Side-chain preferences of a nanobody against a BrnT family toxin

The target is a BrnT family toxin from the Microgenomates group, possibly a single domain of the full protein. Its binding site spans several strands, adjoining loops and part of a helix, and mixes hydrophobic with charged side chains. All structures and binding outcomes here are computational predictions, not measurements.

Target sequence: MTRIKIKKLVWDEWNIKHIEKHNATVREAEEAVKNFITHIKGKNGRYIAMGRSGTRLMSLVVRRISAGVYYPVSVRDSSRKERKEIYEKEKV

Starting nanobody sequence: QVQLVESGGGLVQAGGSLRLSCAASGFTVSKISMYWYRQAPGKEREWVAAIYAGSSSTEYADSVKGRFTISRDNAKNTVYLQMNSLKPEDTAVYYCYVVMAGEYWGQGTQVTVSA

Here is the predicted structure of the unmutated complex.
């Protein structure tokens, strides 16, 4: 299982405006990364990082810039398929 | 249409300096984080420097820290990489890069540092 480590999210005008389309904020995205649960590999060298902001299950589509530094291209509520992945990872 | 055009590369002796330029179109450089990468022969492309939107805070790869400076000129919509104290290991094709919906790379500019 490949694990990514997110130390820093990069924000700019484009992605802040883009995540508003999903009723998501920078603060929620940062919280979800702090409460990281799992990730999956996306297309074209992207990753889907999944975590919680309070009770909200969130998915961050991120692209790696450098070691530990990622650019969120999308932040949204986790999909039904992604929630199944999260629930399986949280079983203890 | 997002375009990035690098210039300023060339041949320079070790200890010398060069300034690379990345002229951007299709977006405003002050509002989007921008990066420099380089690729030496036979090696993978590696990150060199970042300039972040808003605050203009910067970060550098350890190998160039203290020698290279990334900056921007908003009036010219251009990002620069000032490279001082150049070493032969800095020899590479240098690319500017931005990500938004997609990835955008310039064509690259060759920097060659001779002993």
């Amino acid at each position: 299982m490949t694990r990514i480590k997110i130390k820093k999210l990069v924000w700019d005008e484009w992605n802040i405006k883009h995540i508003e389309k999903h009723n998501a904020t920078v603060r929620e995205a940062e919280e979800a990364v702090k409460n990281f649960i799992t990730h999956i590999k996306g297309k074209n060298g992207r990753y889907i990082a999944m975590g919680r902001s309070g009770t909200r299950l969130m998915s961050l589509v991120v692209r790696r810039i450098s070691a530990g530094v990622y650019y969120p291209v999308s932040v949204r509520d986790s999909s039904r398929k992604e929630r199944k992945e999260i629930y399986e990872k949280e079983k203890v | 249409q997002v375009q990035l055009v690098e210039s300023g590369g060339g041949l320079v002796q070790a200890g010398g300096s060069l300034r690379l330029s990345c002229a951007a179109s299709g977006f405003t450089v002050s509002k989007i984080s921008m990066y420099w990468y380089r690729q030496a022969p036979g090696k993978e492309r590696e990150w060199v420097a970042a300039i972040y939107a808003g605050s203009s805070s910067t970060e550098y790869a350890d190998s160039v820290k203290g020698r290279f400076t990334i900056s921007r000129d908003n009036a010219k919509n251009t990002v620069y990489l000032q490279m001082n104290s150049l070493k032969p290991e800095d020899t590479a094709v240098y690319y500017c890069y931005v990500v938004m919906a997609g990835e955008y790379w310039g064509q690259g500019t060759q920097v060659t540092v001779s002993a």

Numbering is sequential along each chain and follows no antibody scheme. All mutations are in the nanobody, and each mutant is compared with the parent sequence, the best design up to that point.

In p.Ser33Asp/p.Met100Phe/p.Glu103Tyr, the original CDR1 serine hydrogen-bonds through its backbone to target Asp12, while in CDR3 the methionine lies against target Trp14 and the glutamate pairs with target Arg63. The mutant scores far below the parent sequence and cannot be placed reliably. Setting an acid beside Asp12 while removing a salt bridge is a plausible cause.

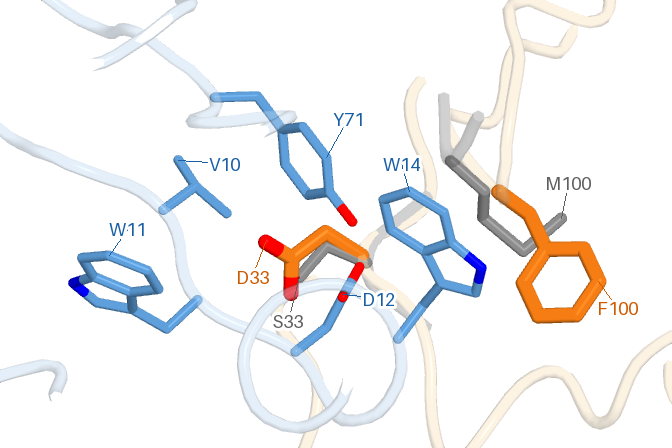
Mutations p.Ser33Asp/p.Met100Phe are overlaid on the parent pose near target Asp12 and Trp14, with old side chains gray, new ones orange and target residues blue. In every panel, a dashed line is a polar contact in that particular model; some don't hold up in repeat predictions, and the text doesn't count them.

The mutant p.Tyr35His/p.Tyr52Arg/p.Met100Ser replaces a CDR1 tyrosine on target Ile65, a CDR2 tyrosine on target Lys8 and Val10, and the methionine on target Trp14. It is predicted to be severely damaging. No dependable complex emerges, perhaps because polar replacements cover these largely hydrophobic surfaces poorly.

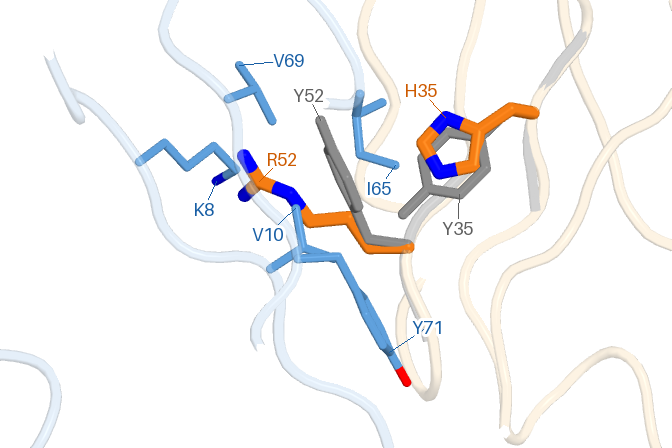
Mutations p.Tyr35His/p.Tyr52Arg are overlaid on the parent pose near target Lys8, Val10 and Ile65.

With p.Ser33Ile/p.Tyr35Ile, isoleucines replace the CDR1 residues contacting target Asp12 and Ile65. The pair is predicted to be tolerated, without gain, and is not adopted. Both contacts survive, Ile33 reaches target Val10 and Tyr71, and binder Tyr52 and Glu59 form polar bonds with target Lys8. Covering Ile65 apparently does not require an aromatic ring.

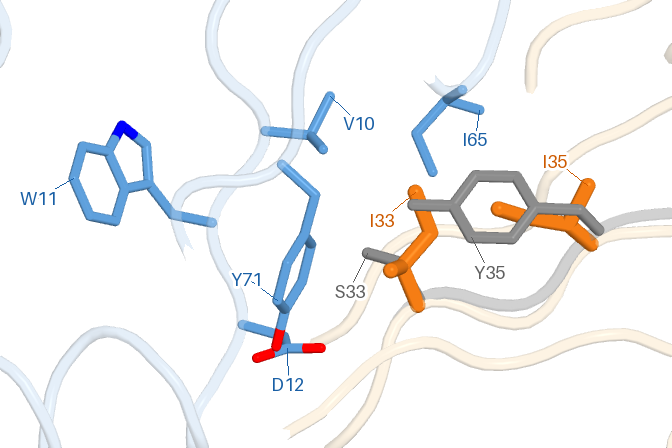
Mutations p.Ser33Ile/p.Tyr35Ile appear with target Val10, Ile65 and Tyr71.

Next, p.Tyr35Arg/p.Val99Ser alters the tyrosine on target Ile65 and the CDR3 valine resting on target Tyr71. This is computed to be highly unfavorable, leaving the binding geometry uncertain. Charged and small polar groups probably suit this hydrophobic strand surface badly.

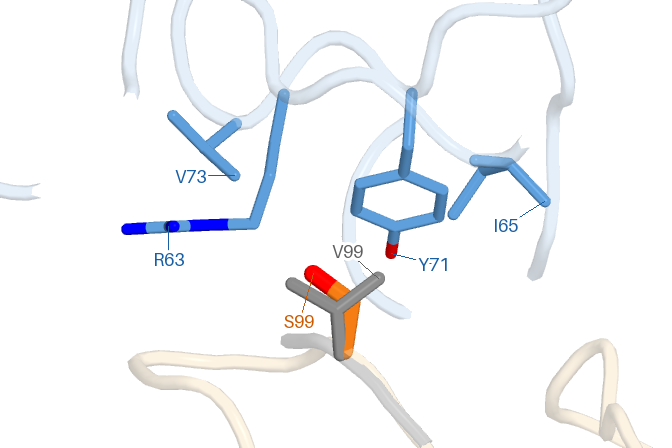
Mutation p.Val99Ser is overlaid on the parent pose near target Ile65 and Tyr71.

The combination p.Ser33Asp/p.Glu59Phe/p.Val99Ile changes the partners of target Asp12 and Tyr71, plus a CDR2 glutamate that grazes target Lys8 and Val69. It scores far below the parent sequence, with no trustworthy placement. Repulsion between binder Asp33 and target Asp12 is again a candidate, though never tested alone.

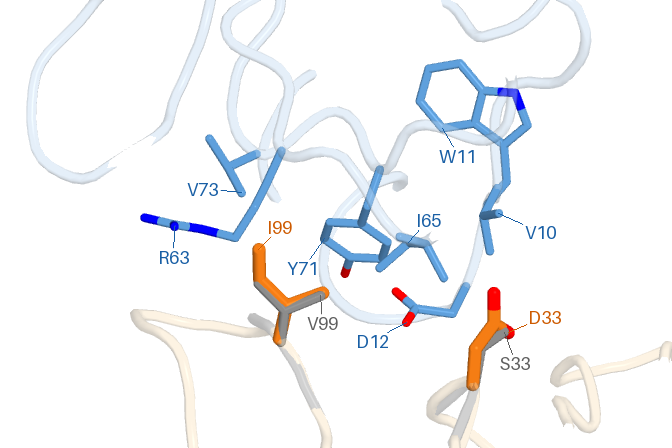
Mutations p.Ser33Asp/p.Val99Ile are overlaid on the parent pose near target Asp12 and Tyr71.

Both residues replaced in p.Ser33Thr/p.Ala53Ser, from CDR1 and CDR2, contact target Asp12. The change is predicted to be strongly damaging. The new residues retain those contacts and Thr33 adds target Val10, while target Lys8 trades packing with binder Tyr52 for a salt bridge with binder Glu59. These small shifts do not explain the loss.

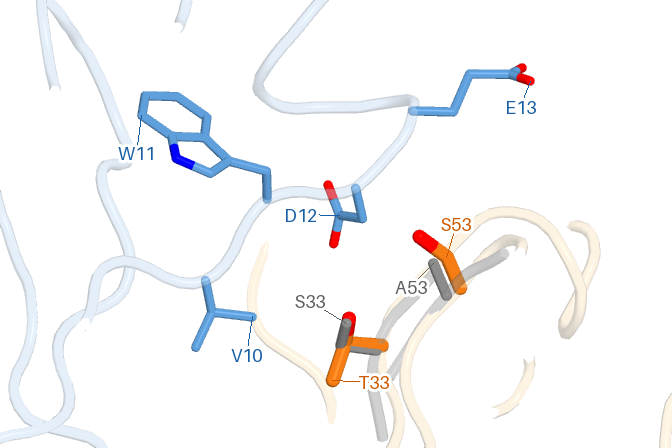
Mutations p.Ser33Thr/p.Ala53Ser appear with target Val10 and Asp12.

In p.Gly54Leu/p.Gly102Asn, side chains are added to CDR2 and CDR3 glycines that have no persistent target contact. The mutant scores above the parent sequence and replaces it. Leu54 settles against target Trp11 and Asp12, whereas Asn102 finds no steady partner. Added burial of the target loop is the likelier explanation, although the mutations are not separated here.

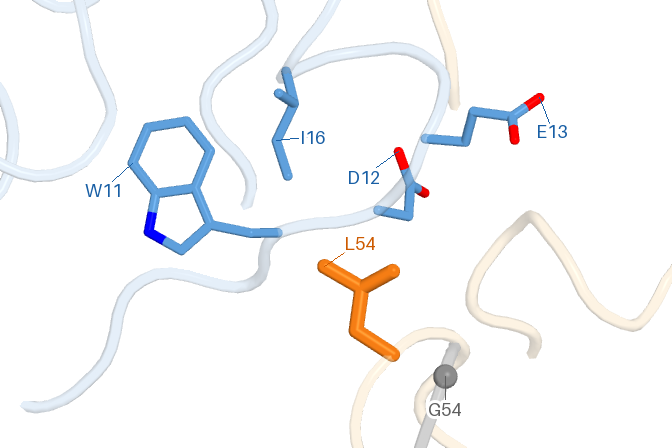
Mutation p.Gly54Leu appears with target Trp11 and Asp12.

The mutant p.Ser33Tyr/p.Leu54Gly/p.Glu103Tyr changes the serine at target Asp12, the leucine on target Trp11 and Asp12, and the glutamate paired with target Arg63. It is computed to be very unfavorable, and its contacts cannot be assigned. Crowding at position 33 may compound the removal of packing and charge.

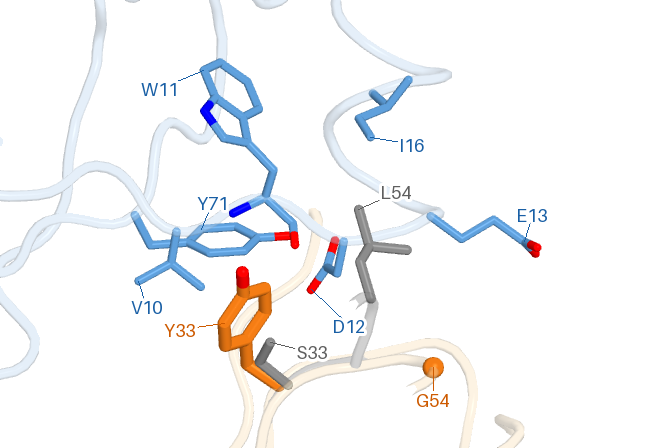
Mutations p.Ser33Tyr/p.Leu54Gly are overlaid on the parent pose near target Trp11 and Asp12.

Phenylalanines in p.Tyr35Phe/p.Tyr97Phe/p.Val99Phe replace the residues on target Ile65 and Tyr71 and a CDR3 tyrosine that skims target Arg63 and Ile65. The result scores far below the parent sequence. Phe97 meets target Arg63 and Phe99 spreads over target Arg46, Tyr71 and Val73, but hydrogen bonds from the binder's residue 99 backbone to Tyr71 and from framework Tyr37 to Ile65 disappear. Extra bulk may push the surfaces out of register.

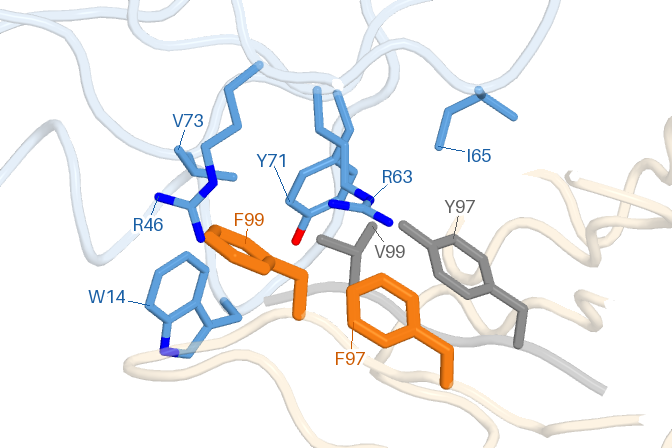
Mutations p.Tyr97Phe/p.Val99Phe appear with target Arg46, Arg63, Tyr71 and Val73.

With p.Leu54Val/p.Tyr97Val, valines replace the leucine on target Trp11 and Asp12 and the tyrosine near target Arg63. This is computed to be unfavorable. Val54 only brushes Trp11 and Val97 has no lasting contact, suggesting that the shorter side chains lack reach.

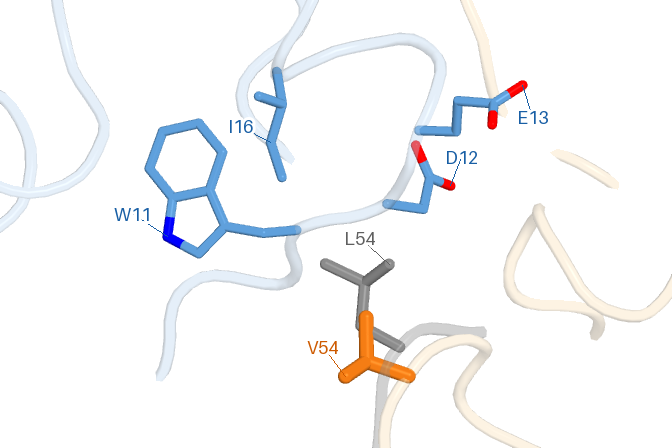
Mutation p.Leu54Val appears with target Trp11 and Asp12.

The set p.Ser33Asn/p.Met34Thr/p.Glu103Asp alters the serine bonded to target Asp12, its noncontacting neighbor, and the glutamate paired with target Arg63. Predicted to be advantageous, it becomes the parent sequence. Asn33 keeps the backbone bond, packs against Asp12 and hydrogen-bonds to the backbone of target Trp11. Asp103 bridges target Arg46 and Arg63, and binder Tyr97 now bonds to and lies against Arg63, although binder Tyr52 leaves target Lys8. Better polar pairing probably helps, but an indirect effect of Thr34, still outside the interface, cannot be excluded.

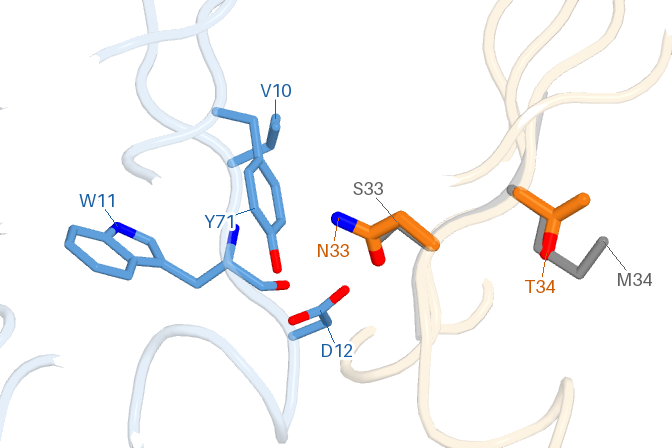
Mutations p.Ser33Asn/p.Met34Thr appear with target Trp11 and Asp12.

In p.Asn33Phe/p.Val99Phe/p.Met100Leu, the outgoing residues contact the target's Trp11–Asp12 loop, Tyr71 and Trp14, respectively. The mutant scores far below the parent sequence and yields no reliable arrangement. Phenylalanine cannot reproduce asparagine's side-chain hydrogen bonding, and the rings may crowd the interface.

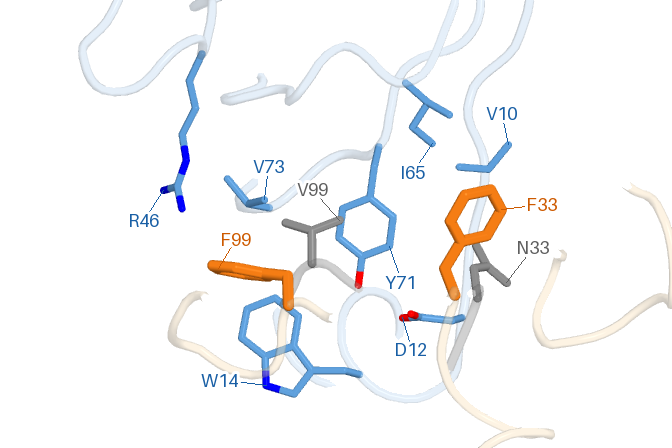
Mutations p.Asn33Phe/p.Val99Phe are overlaid on the parent pose near target Asp12 and Tyr71.

The pair p.Leu54Arg/p.Asp103Glu changes the leucine on target Trp11 and Asp12 and the aspartate bridging target Arg46 and Arg63. It scores about level with the parent sequence, which is retained. Arg54 keeps the loop contacts and extends to target Ile16, while Glu103 pairs only with Arg63 and binder Tyr97 loses its hold on that arginine. A gain and a loss may cancel.

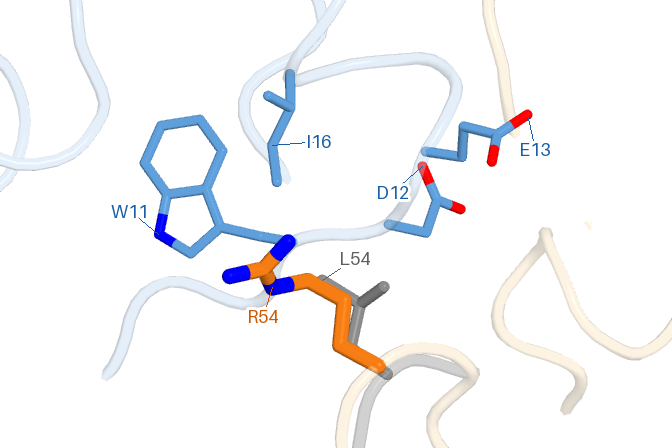
Mutation p.Leu54Arg appears with target Trp11, Asp12 and Ile16.

In p.Tyr35Gly/p.Leu54Arg, the same leucine replacement accompanies a change to the tyrosine on target Ile65. This combination is predicted to be damaging. Arg54 again reaches target Ile16, but Gly35 makes no stable contact, and binder Tyr97 shifts from target Arg63 to Ile65. Removing the side chain at position 35 is the likelier cause.

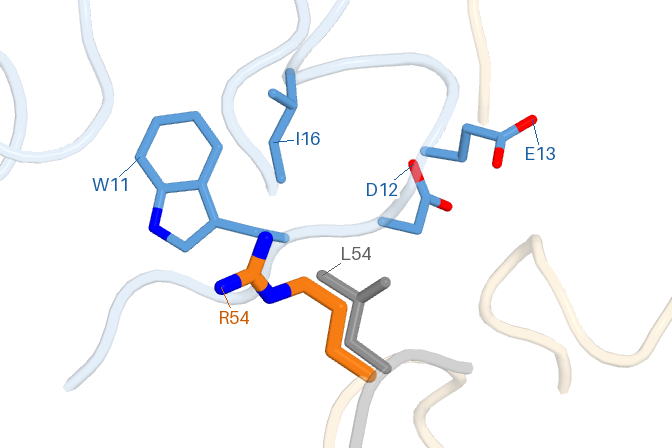
Mutation p.Leu54Arg is drawn in this mutant beside target Trp11, Asp12 and Ile16.

The mutations p.Met100Glu/p.Asp103Arg replace the methionine on target Trp14 and the acid between target Arg46 and Arg63. They are computed to be strongly unfavorable, with no credible bound orientation. Arginine facing arginines should be repelled, and glutamate is probably a poor cover for tryptophan.

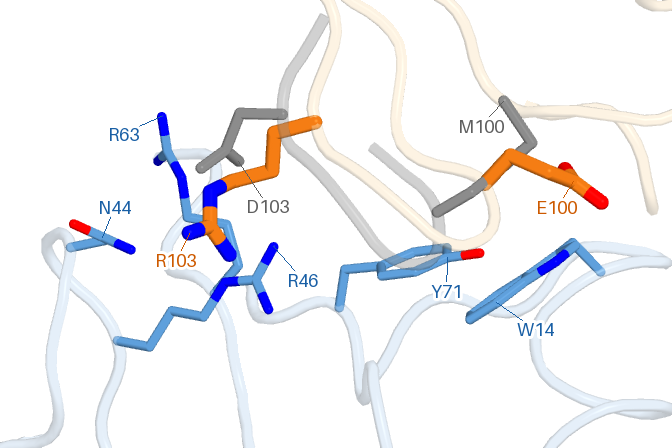
Mutations p.Met100Glu/p.Asp103Arg are overlaid on the parent pose near target Trp14, Arg46 and Arg63.

Within CDR3, p.Val99Gln/p.Ala101Pro/p.Asn102Ser changes the valine on target Tyr71, an alanine that touches target Trp14 and bonds through its backbone to target Arg46, and an asparagine at the edge of Arg46. The mutant scores below the parent sequence. Gln99 keeps Tyr71 and adds target Arg63, Pro101 keeps Trp14 but lacks the Arg46 bond, and Ser102 has no steady partner. Proline may constrain the loop unhelpfully.

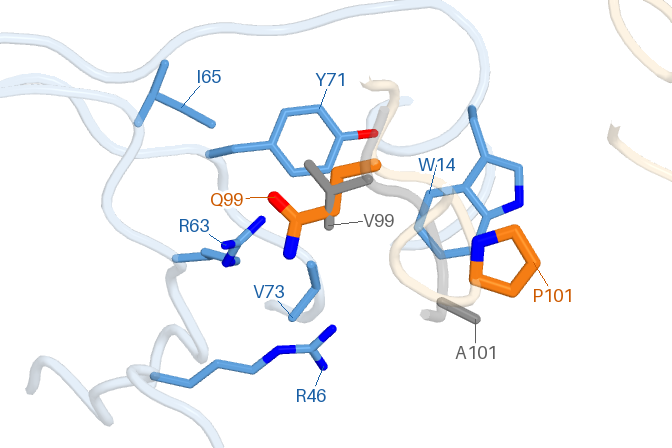
Mutations p.Val99Gln/p.Ala101Pro appear with target Trp14, Arg46, Arg63 and Tyr71.

With p.Asn33Tyr/p.Val99Glu, the asparagine on target Trp11 and Asp12 and the valine on target Tyr71 are replaced. The effect is predicted to be severely damaging, and the interface is unresolved. An oversized ring at the loop and a charge on hydrophobic surface could each contribute.

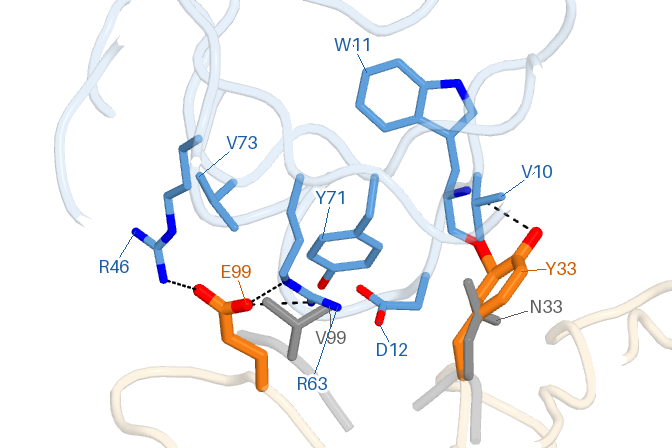
Mutations p.Asn33Tyr/p.Val99Glu are overlaid on the parent pose near target Trp11, Asp12 and Tyr71.

The mutant p.Ile32Tyr/p.Val99Thr/p.Asn102Asp alters a CDR1 isoleucine on target Asp12 and Trp14, the valine on target Tyr71, and the asparagine near target Arg46. It scores far below the parent sequence. Tyr32 retains only Trp14, Thr99 loses the backbone bond to Tyr71, and Asp102 stays peripheral. Binder Lys31 also loses its backbone pairing with target Glu13, suggesting that CDR1 is displaced.

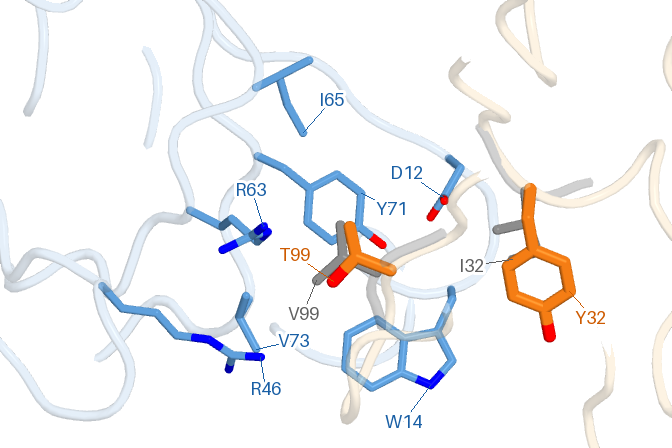
Mutations p.Ile32Tyr/p.Val99Thr appear with target Asp12, Trp14 and Tyr71.

The best design overall carries p.Ser33Asn/p.Met34Thr/p.Gly54Leu/p.Gly102Asn/p.Glu103Asp. It scores far above the starting nanobody, and its interface is predicted with confidence.

Final sequence: QVQLVESGGGLVQAGGSLRLSCAASGFTVSKINTYWYRQAPGKEREWVAAIYALSSSTEYADSVKGRFTISRDNAKNTVYLQMNSLKPEDTAVYYCYVVMANDYWGQGTQVTVSA

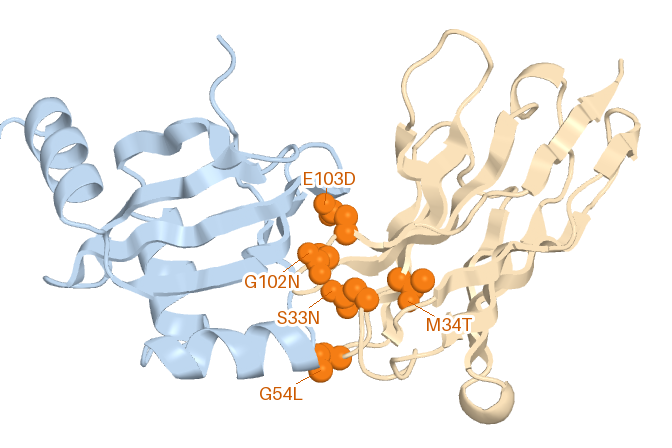
The final complex shows the target in pale blue and the nanobody in pale orange, with side chains that differ from the start as orange spheres.

Along the target segment from Trp11 to Trp14, the predictions favor backbone hydrogen bonds from binder positions 31 and 33, isoleucine at 32, a compact hydrogen-bonding residue such as asparagine at 33, and a side chain with at least leucine's reach at 54. They also favor hydrophobic cover: binder Tyr35 on target Ile65, Tyr52 on target Val10, Val99 on target Tyr71, and Met100 and Ala101 on target Trp14, supported by framework Tyr37 and Trp47. Target Arg46 and Arg63 are best matched by an acid at binder position 103, with aspartate reaching both and binder Tyr97 assisting, while binder Glu59 pairs with target Lys8.

The predictions disfavor acidic or aromatic residues at binder position 33, glycine or basic residues at 35, and loss of the acid at 103. Every mutant that replaces binder Val99 or Met100 also scores lower. Since these mutations are all made in combination, the preference at any single position remains an inference.